# Shaping a minibinder against the UPF0310 protein MAV_1800

The target, MAV_1800: MTNWINTVSRDHVEAGVRGRFTQANHGKPHMLRKMARGDWIVFYSPKTVYPDGEPLQAFTAIGQVADDEPYRAEMTPDFQPWRRKVDFLDCTQTPIRPLIDQLDFIEDKARWGYKFRFGVFKIDDHDLEVIRSAMTDS

The starting binder, 82 residues long: EELEEELKFMGTYYLEKGDNLREVAYEFLRNRFTIKEMKPVIDDGTAIFEFRADDKEYFVRVGEDDDRYFVEYFRIIYREIQ

Computed backbone of the complex, before any changes:
């Protein structure tokens, strides 16, 4: 079982929560193919709205991968993004700044945002627990 | 004078795969920018290339699709917090 962060603006996270899905890399499948059923996905939102919304810098959703492989959605005849199904937990939007000192994936506090440049990346069980507890009040 | 980093998506490109992701990405970037030295940071098959051009900071994120490299291009913008 692997834990993931997916970096996505809040508006796109909210669309995924409503539709019970996630996308990555502008609808491409390569990172989604690495995910397995039961894997945890935490969603980090640097901004409220893609591409020019307000800064947010918060974790905005969390869930588990609910399928065995990526599937293709048909949004328009010209746009058929790859998705994974996700079972989302009830959670509270959680700013990252109070958590920075506790997170293993943040190797340099002065550059705490660096890892999010990767878009989708793995985190250890400790980091998942820190974030999940903060988002679910436990 | 505290600065906040903002990443602005600039575009997506597809490159033919070659022997080495670093070599293919480097050739793509040098055809668009004057670059003297660059080393990627690689994590789980994704490579990040940072560079500076025309007094602006950029990075490129490169990953693999089935038969091509998928390249995402970003500008790094620093804003004062006030």
């Amino acid at each position: 079982m692997t834990n993931w962060i997916n970096t996505v603006s809040r508006d796109h996270v909210e669309a995924g929560v409503r539709g019970r899905f996630t996308q990555a890399n502008h609808g491409k499948p390569h990172m989604l193919r690495k995910m397995a059923r039961g894997d945890w996905i935490v969603f980090y939102s640097p901004k409220t709205v893609y591409p020019d919304g307000e800064p947010l810098q918060a974790f905005t959703a969390i869930g588990q991968v609910a399928d065995d492989e990526p599937y293709r959605a048909e949004m328009t005849p010209d746009f058929q993004p790859w998705r994974r199904k996700v079972d989302f937990l009830d959670c509270t939007q959680t700013p990252i700044r109070p958590l920075i000192d506790q997170l293993d994936f943040i190797e340099d506090k002065a550059r705490w945002g660096y890892k999010f440049r990767f878009g989708v990346f793995k985190i250890d069980d400790h980091d998942l627990e820190v974030i999940r507890s903060a988002m679910t009040d436990s | 004078e505290e600065l906040e980093e903002e990443l602005k998506f600039m575009g997506t490109y597809y490159l033919e795969k070659g022997d080495n992701l670093r070599e293919v990405a480097y050739e793509f970037l040098r055809n668009r920018f004057t670059i003297k030295e660059m080393k990627p940071v690689i994590d789980d098959g994704t490579a990040i290339f940072e560079f500076r051009a025309d007094d602006k900071e950029y990075f490129v994120r490169v990953g693999e699709d089935d038969d091509r490299y998928f390249v995402e291009y970003f500008r790094i913008i620093y804003r004062e917090i006030q």

The binder lays a five-stranded sheet against the target. The site includes a helical stretch carrying target K115, R117 and F118, and a loop and helix running from target N25 to K34. Much of this surface is positively charged.

Every structure and binding effect here is inferred by computation, and none has been observed in an experiment. All substitutions are in the binder, and each mutant is compared with the parent, the best design up to that point.

## The middle of the sheet

Can D43N, T46Q and I48A be regarded as beneficial for engaging the target?

Result: Yes, the predicted gain is large. On the second strand, position 43 gives up a salt bridge to target K115 but still packs against target F118. On the third, the longer Q46 reaches target M31 and hydrogen-bonds to the backbone of target F118, while A48 stays against F118 and loses target R117. The new hydrogen bond may anchor the sheet, though the substitutions share the credit. This mutant becomes the parent.

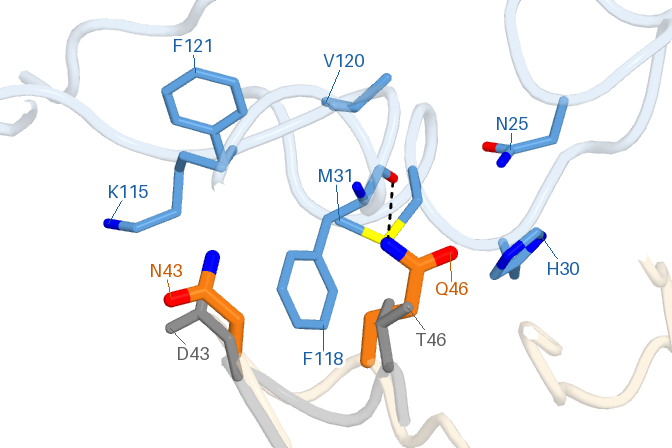
D43N and T46Q near target M31, K115 and F118, with old side chains gray, new ones orange and target residues blue. Each close-up shows one of several predicted models, with close polar atoms joined by dashes; the text follows the consensus of the predictions, so the two can differ.

Are F9Y, Q46T and F59L likely to improve, impair or maintain binding?

Result: They likely impair it greatly. T46 loses the backbone hydrogen bond and only grazes target M31. On the fourth strand, L59 keeps target R117 but lets go of F118. First-strand Y9 rests on target H26, as phenylalanine did. A looser hold on target F118 is a plausible cause, and the parent stands.

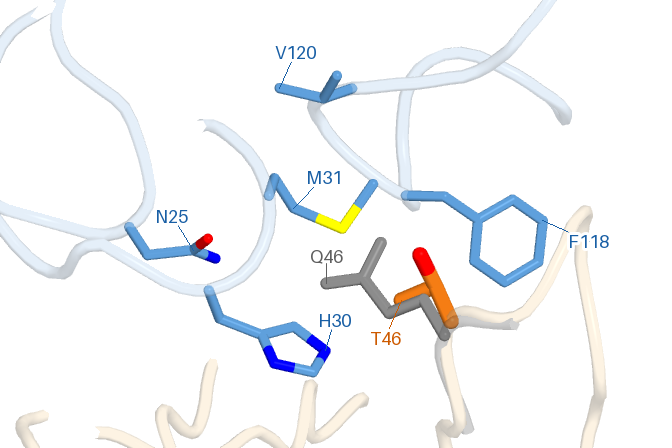
Q46T beside target M31, F118 and V120.

Plainly, do F9Y and E50V help or harm binding?

Result: They harm it badly in the model. Third-strand E50 had a salt bridge to target R117 and a hydrogen bond to target Y114, and valine can make neither. Y9 still touches target H26, and its share of the loss is unclear.

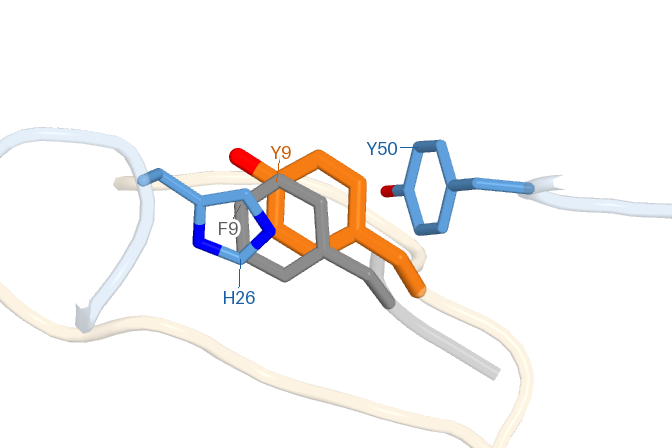
F9Y with target H26 and Y50.

Can E50V, R61H and E72S be considered beneficial?

Result: No, they are predicted to be detrimental. V50 again drops the salt bridge. Fourth-strand R61 hydrogen-bonded to the backbone at target R117 and F118, and histidine keeps only the R117 bond. On the fifth strand, the short S72 loses glutamate's contacts with target N25, H26 and K28. These polar losses probably add up.

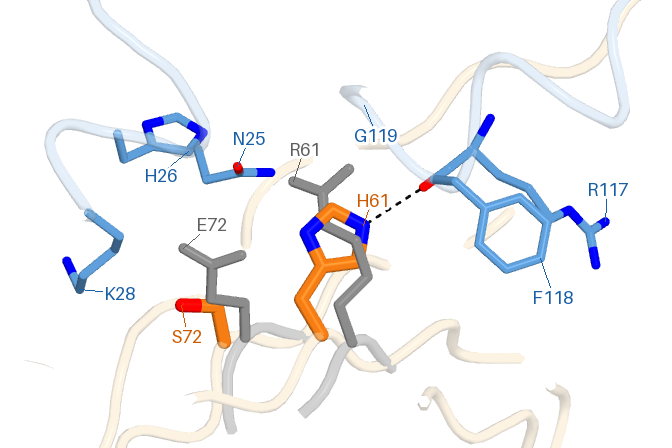
R61H and E72S near target H26, K28, R117 and F118.

Would you expect F9K, E50W and R61S to improve, impair or maintain binding?

Result: They likely impair it severely. The complex cannot be modelled reliably, so the new contacts are unknown. The mutant removes a ring from beside target H26, an acid from beside target R117 and a long side chain from target F118, and any of these could matter.

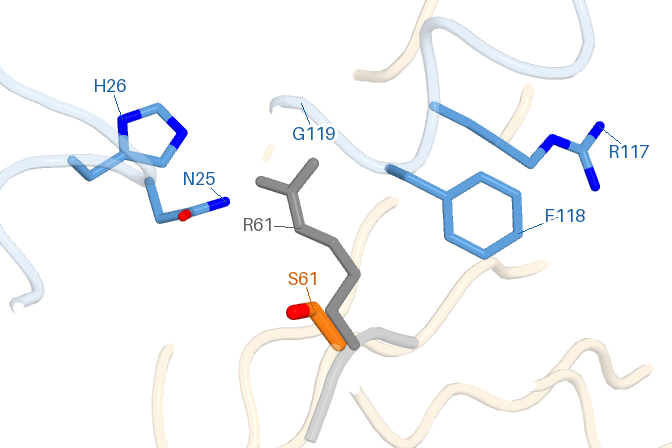
R61S with target H26, R117 and F118.

## The first strand and its partners

Do E5D, L7Q and Y78W help or harm?

Result: Neither, really, as predicted binding stays about level. D5 preserves a salt bridge to target R117, and Q7 packs against that arginine as leucine did. Fifth-strand W78 trades tyrosine's hydrogen bond to target R117 for packing on target R111. This edge seems tolerant, but the substitutions are not kept.

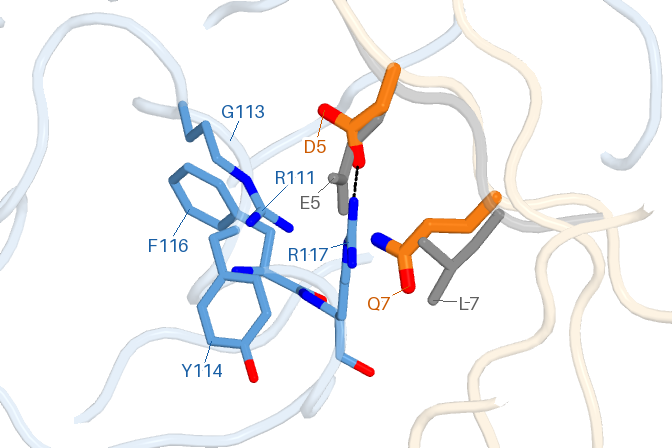
E5D and L7Q near target R111, Y114 and R117.

Are E4M and V41M beneficial for engaging the target?

Result: Yes, they are computed to be beneficial. M4 exchanges a hydrogen bond to target Q57 for packing against target P55 and Q57. Second-strand M41 sits on target F118, as valine did, and its flexible, nonpolar chain may fit the ring better. Binder Q46 also gains hydrogen bonds to target N25 and H30. The pair joins the parent.

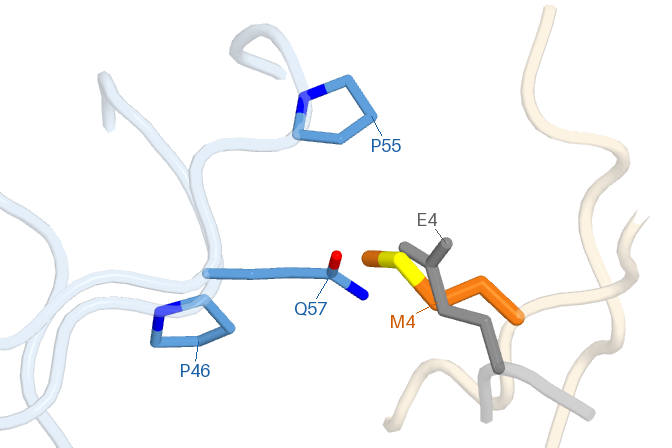
E4M beside target P46, P55 and Q57.

Should K8Y and I81V improve, impair or maintain binding?

Result: They likely impair it. K8 had no stable contact, whereas Y8 packs against target P51. Near the binder's end, V81 only brushes target R97, much as isoleucine did. Binder Q46 loses its packing on target H30, but the contacts offer no clear explanation.

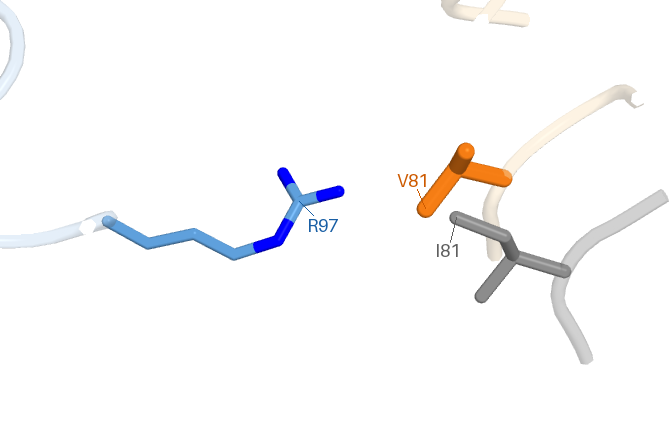
I81V near target R97, with the old binder laid onto the new pose.

Put plainly, do K8Y, F9Y and E80P help or harm?

Result: They do considerable predicted harm. Y8 skims target Y50, and Y9 stays on target H26 while adding a backbone hydrogen bond to target Y50. Position 80 has no lasting contact before or after, although proline could distort its strand. Binder Q46 loses its bonds to target N25 and H30, which may matter more.

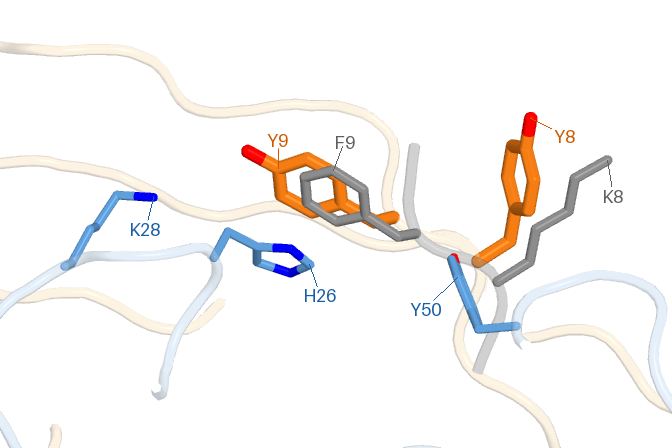
F9Y and K8Y near target H26, K28 and Y50.

Can F9Y and F74Y be counted as beneficial?

Result: No, the model finds them detrimental. Both phenylalanines packed against target H26. Y9 still does, while fifth-strand Y74 hydrogen-bonds to it instead. Binder Y14 loses its bond to target K28, and binder Q46 loses target H30, so the added hydroxyls may unsettle the fit along this stretch.

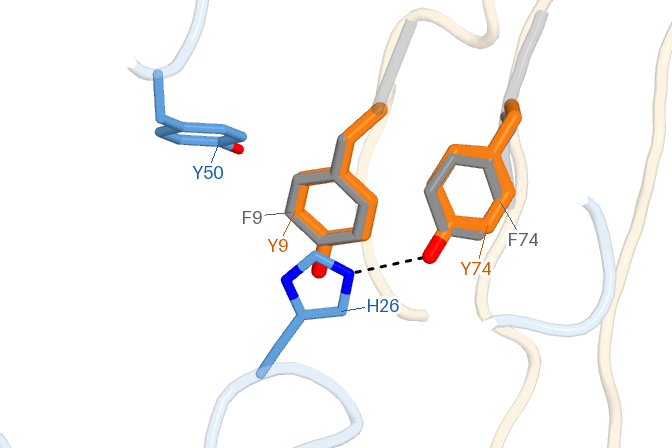
F9Y and F74Y with target H26 and Y50.

## The fourth strand and the nearby loops

Are F9Y and R61V expected to improve, impair or maintain binding?

Result: They likely impair it sharply. Y9 keeps its contact with target H26. V61 still touches target F118, but has no side-chain donor to replace arginine's hydrogen bond to the backbone of target R117. That loss may contribute, though F9Y again clouds the comparison.

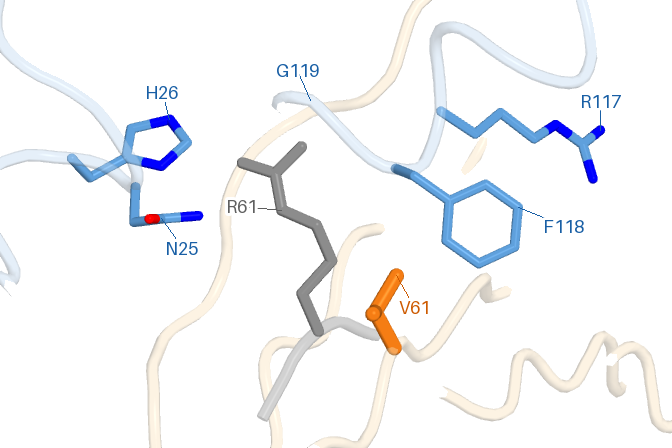
R61V near target R117, F118 and G119.

Do E50Q, F59G and R61Y help or harm binding?

Result: The predicted harm is severe, and no trustworthy binding arrangement emerges. Q50 removes a charge that paired with target R117. G59 removes a ring that covered target R117 and F118, and glycine may also weaken the sheet. Y61 replaces the arginine that bonded to the target backbone, but cannot be judged separately.

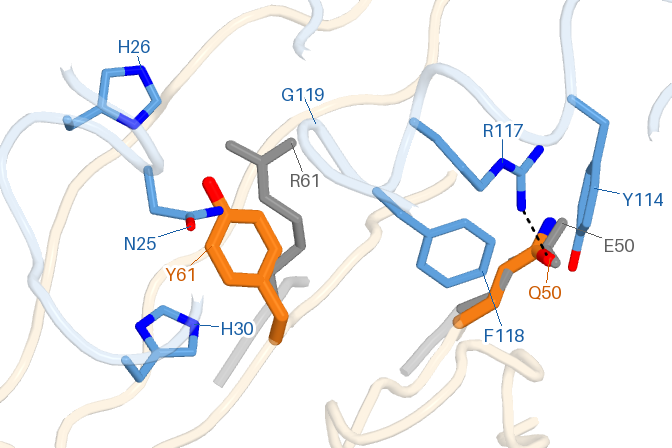
R61Y and E50Q near target H26, Y114, R117 and F118.

Can F9L, R61W and D66R be regarded as beneficial?

Result: Yes, they are beneficial in the prediction. W61 retains the hydrogen bond to the backbone of target R117 and the packing on F118, and extends to target N25 and H26. L9 only grazes target H26 and Y50. In a loop, R66 trades a salt bridge with target R33 for packing on target W82, despite the like charge of target R72 nearby. Tryptophan's broad ring and NH donor offer an appealing explanation, though it is not tested alone. All three enter the parent.

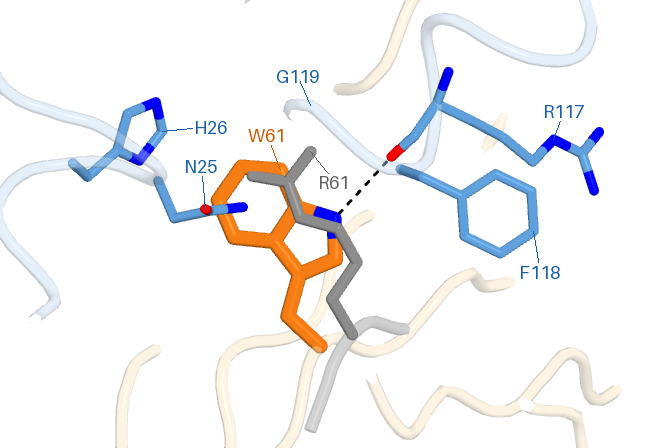
R61W among target N25, H26, R117 and F118.

Would W61V, F70V and E72L improve, impair or maintain binding?

Result: They likely impair it heavily. V61 hardly reaches target R117 and F118. On the fifth strand, V70 loses the ring's packing on target K28 and H30, and L72 loses a hydrogen bond to target H26 and a salt bridge to K28. The binder shifts, probably because so little holds this part of the site.

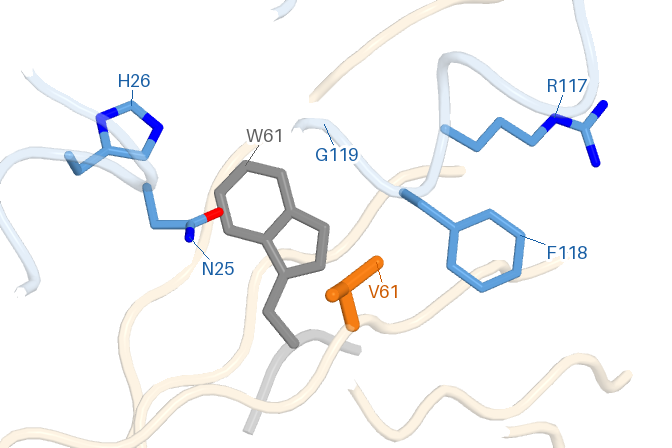
W61V beside target N25, H26, R117 and F118.

In plain terms, do N43L and G45T help or harm?

Result: They harm predicted binding greatly, leaving the binder's placement uncertain. N43 lay against target F118, and G45 lightly touched target K34. Asparagine and glycine both suit tight turns, so replacing them may distort the loop leading into binder Q46.

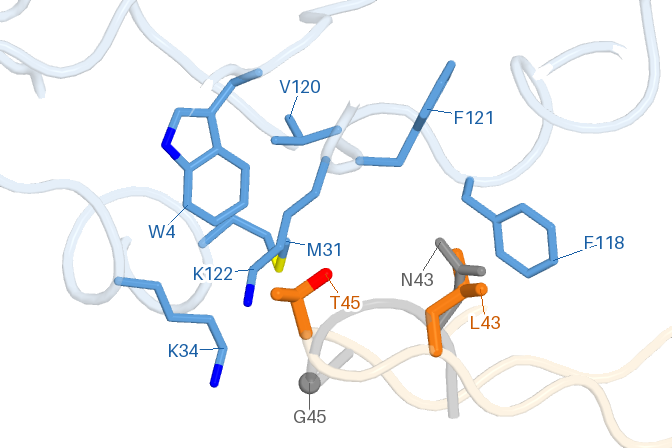
N43L and G45T near target K34, F118, F121 and K122.

Are L9Y and W61V beneficial for engaging the target?

Result: No, they are predicted to be strongly detrimental. Y9 packs against target H26, which leucine only brushed. V61 keeps target F118 but loses N25, H26 and the backbone bond to R117. The binder shifts, and its D44 lets go of target F121 and K122. Valine appears too small to span this site, though Y9 may contribute too.

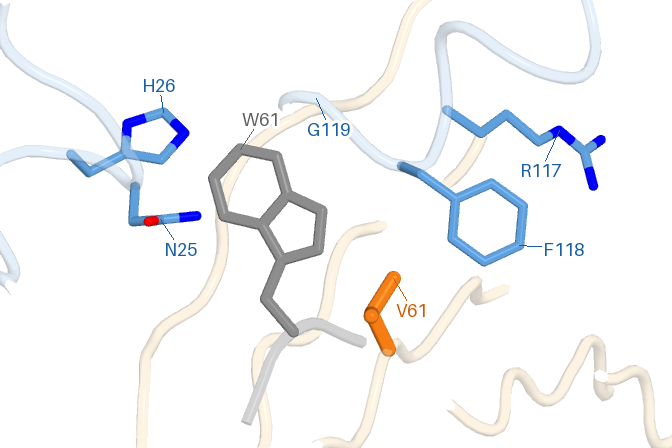
W61V with target N25, H26, R117 and F118.

## The interface as a whole

The best design carries E4M, F9L, V41M, D43N, T46Q, I48A, R61W and D66R. Its predicted binding is far better than the starting binder's, and its interface is modelled with confidence.

Its sequence: EELMEELKLMGTYYLEKGDNLREVAYEFLRNRFTIKEMKPMINDGQAAFEFRADDKEYFVWVGEDRDRYFVEYFRIIYREIQ

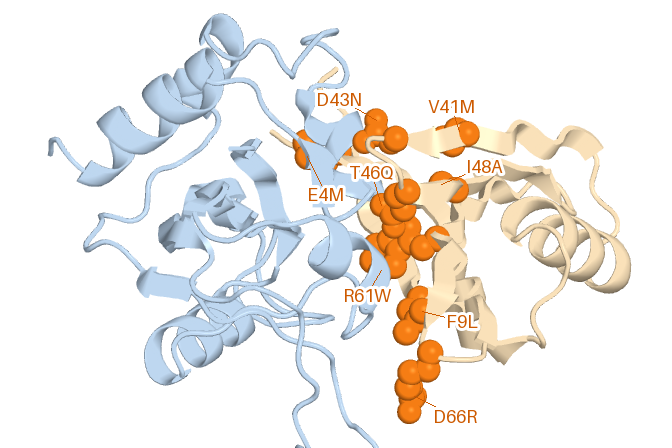
The final complex, with the target pale blue, the binder pale orange and side chains that differ from the start as orange spheres.

The predictions favor surrounding target F118 with binder M41, N43, A48, F59 and W61. They favor a glutamine at 46 that bonds to the target backbone and reaches target N25 and H30, and a large hydrogen-bond donor at 61, with tryptophan in the best design. Acids at binder 5, 50 and 72 complement target R117 and K28, while binder F70 and F74 pack against target K28, H30 and H26.

The predictions disfavor valine or serine at 61, uncharged replacements at 50 and 72, smaller side chains at 59, and changing 43 and 45 together to leucine and threonine. Tyrosine at 9 appears only in mutants that fare worse. Since every substitution comes with others, these preferences are firmer for the combinations than for any single residue.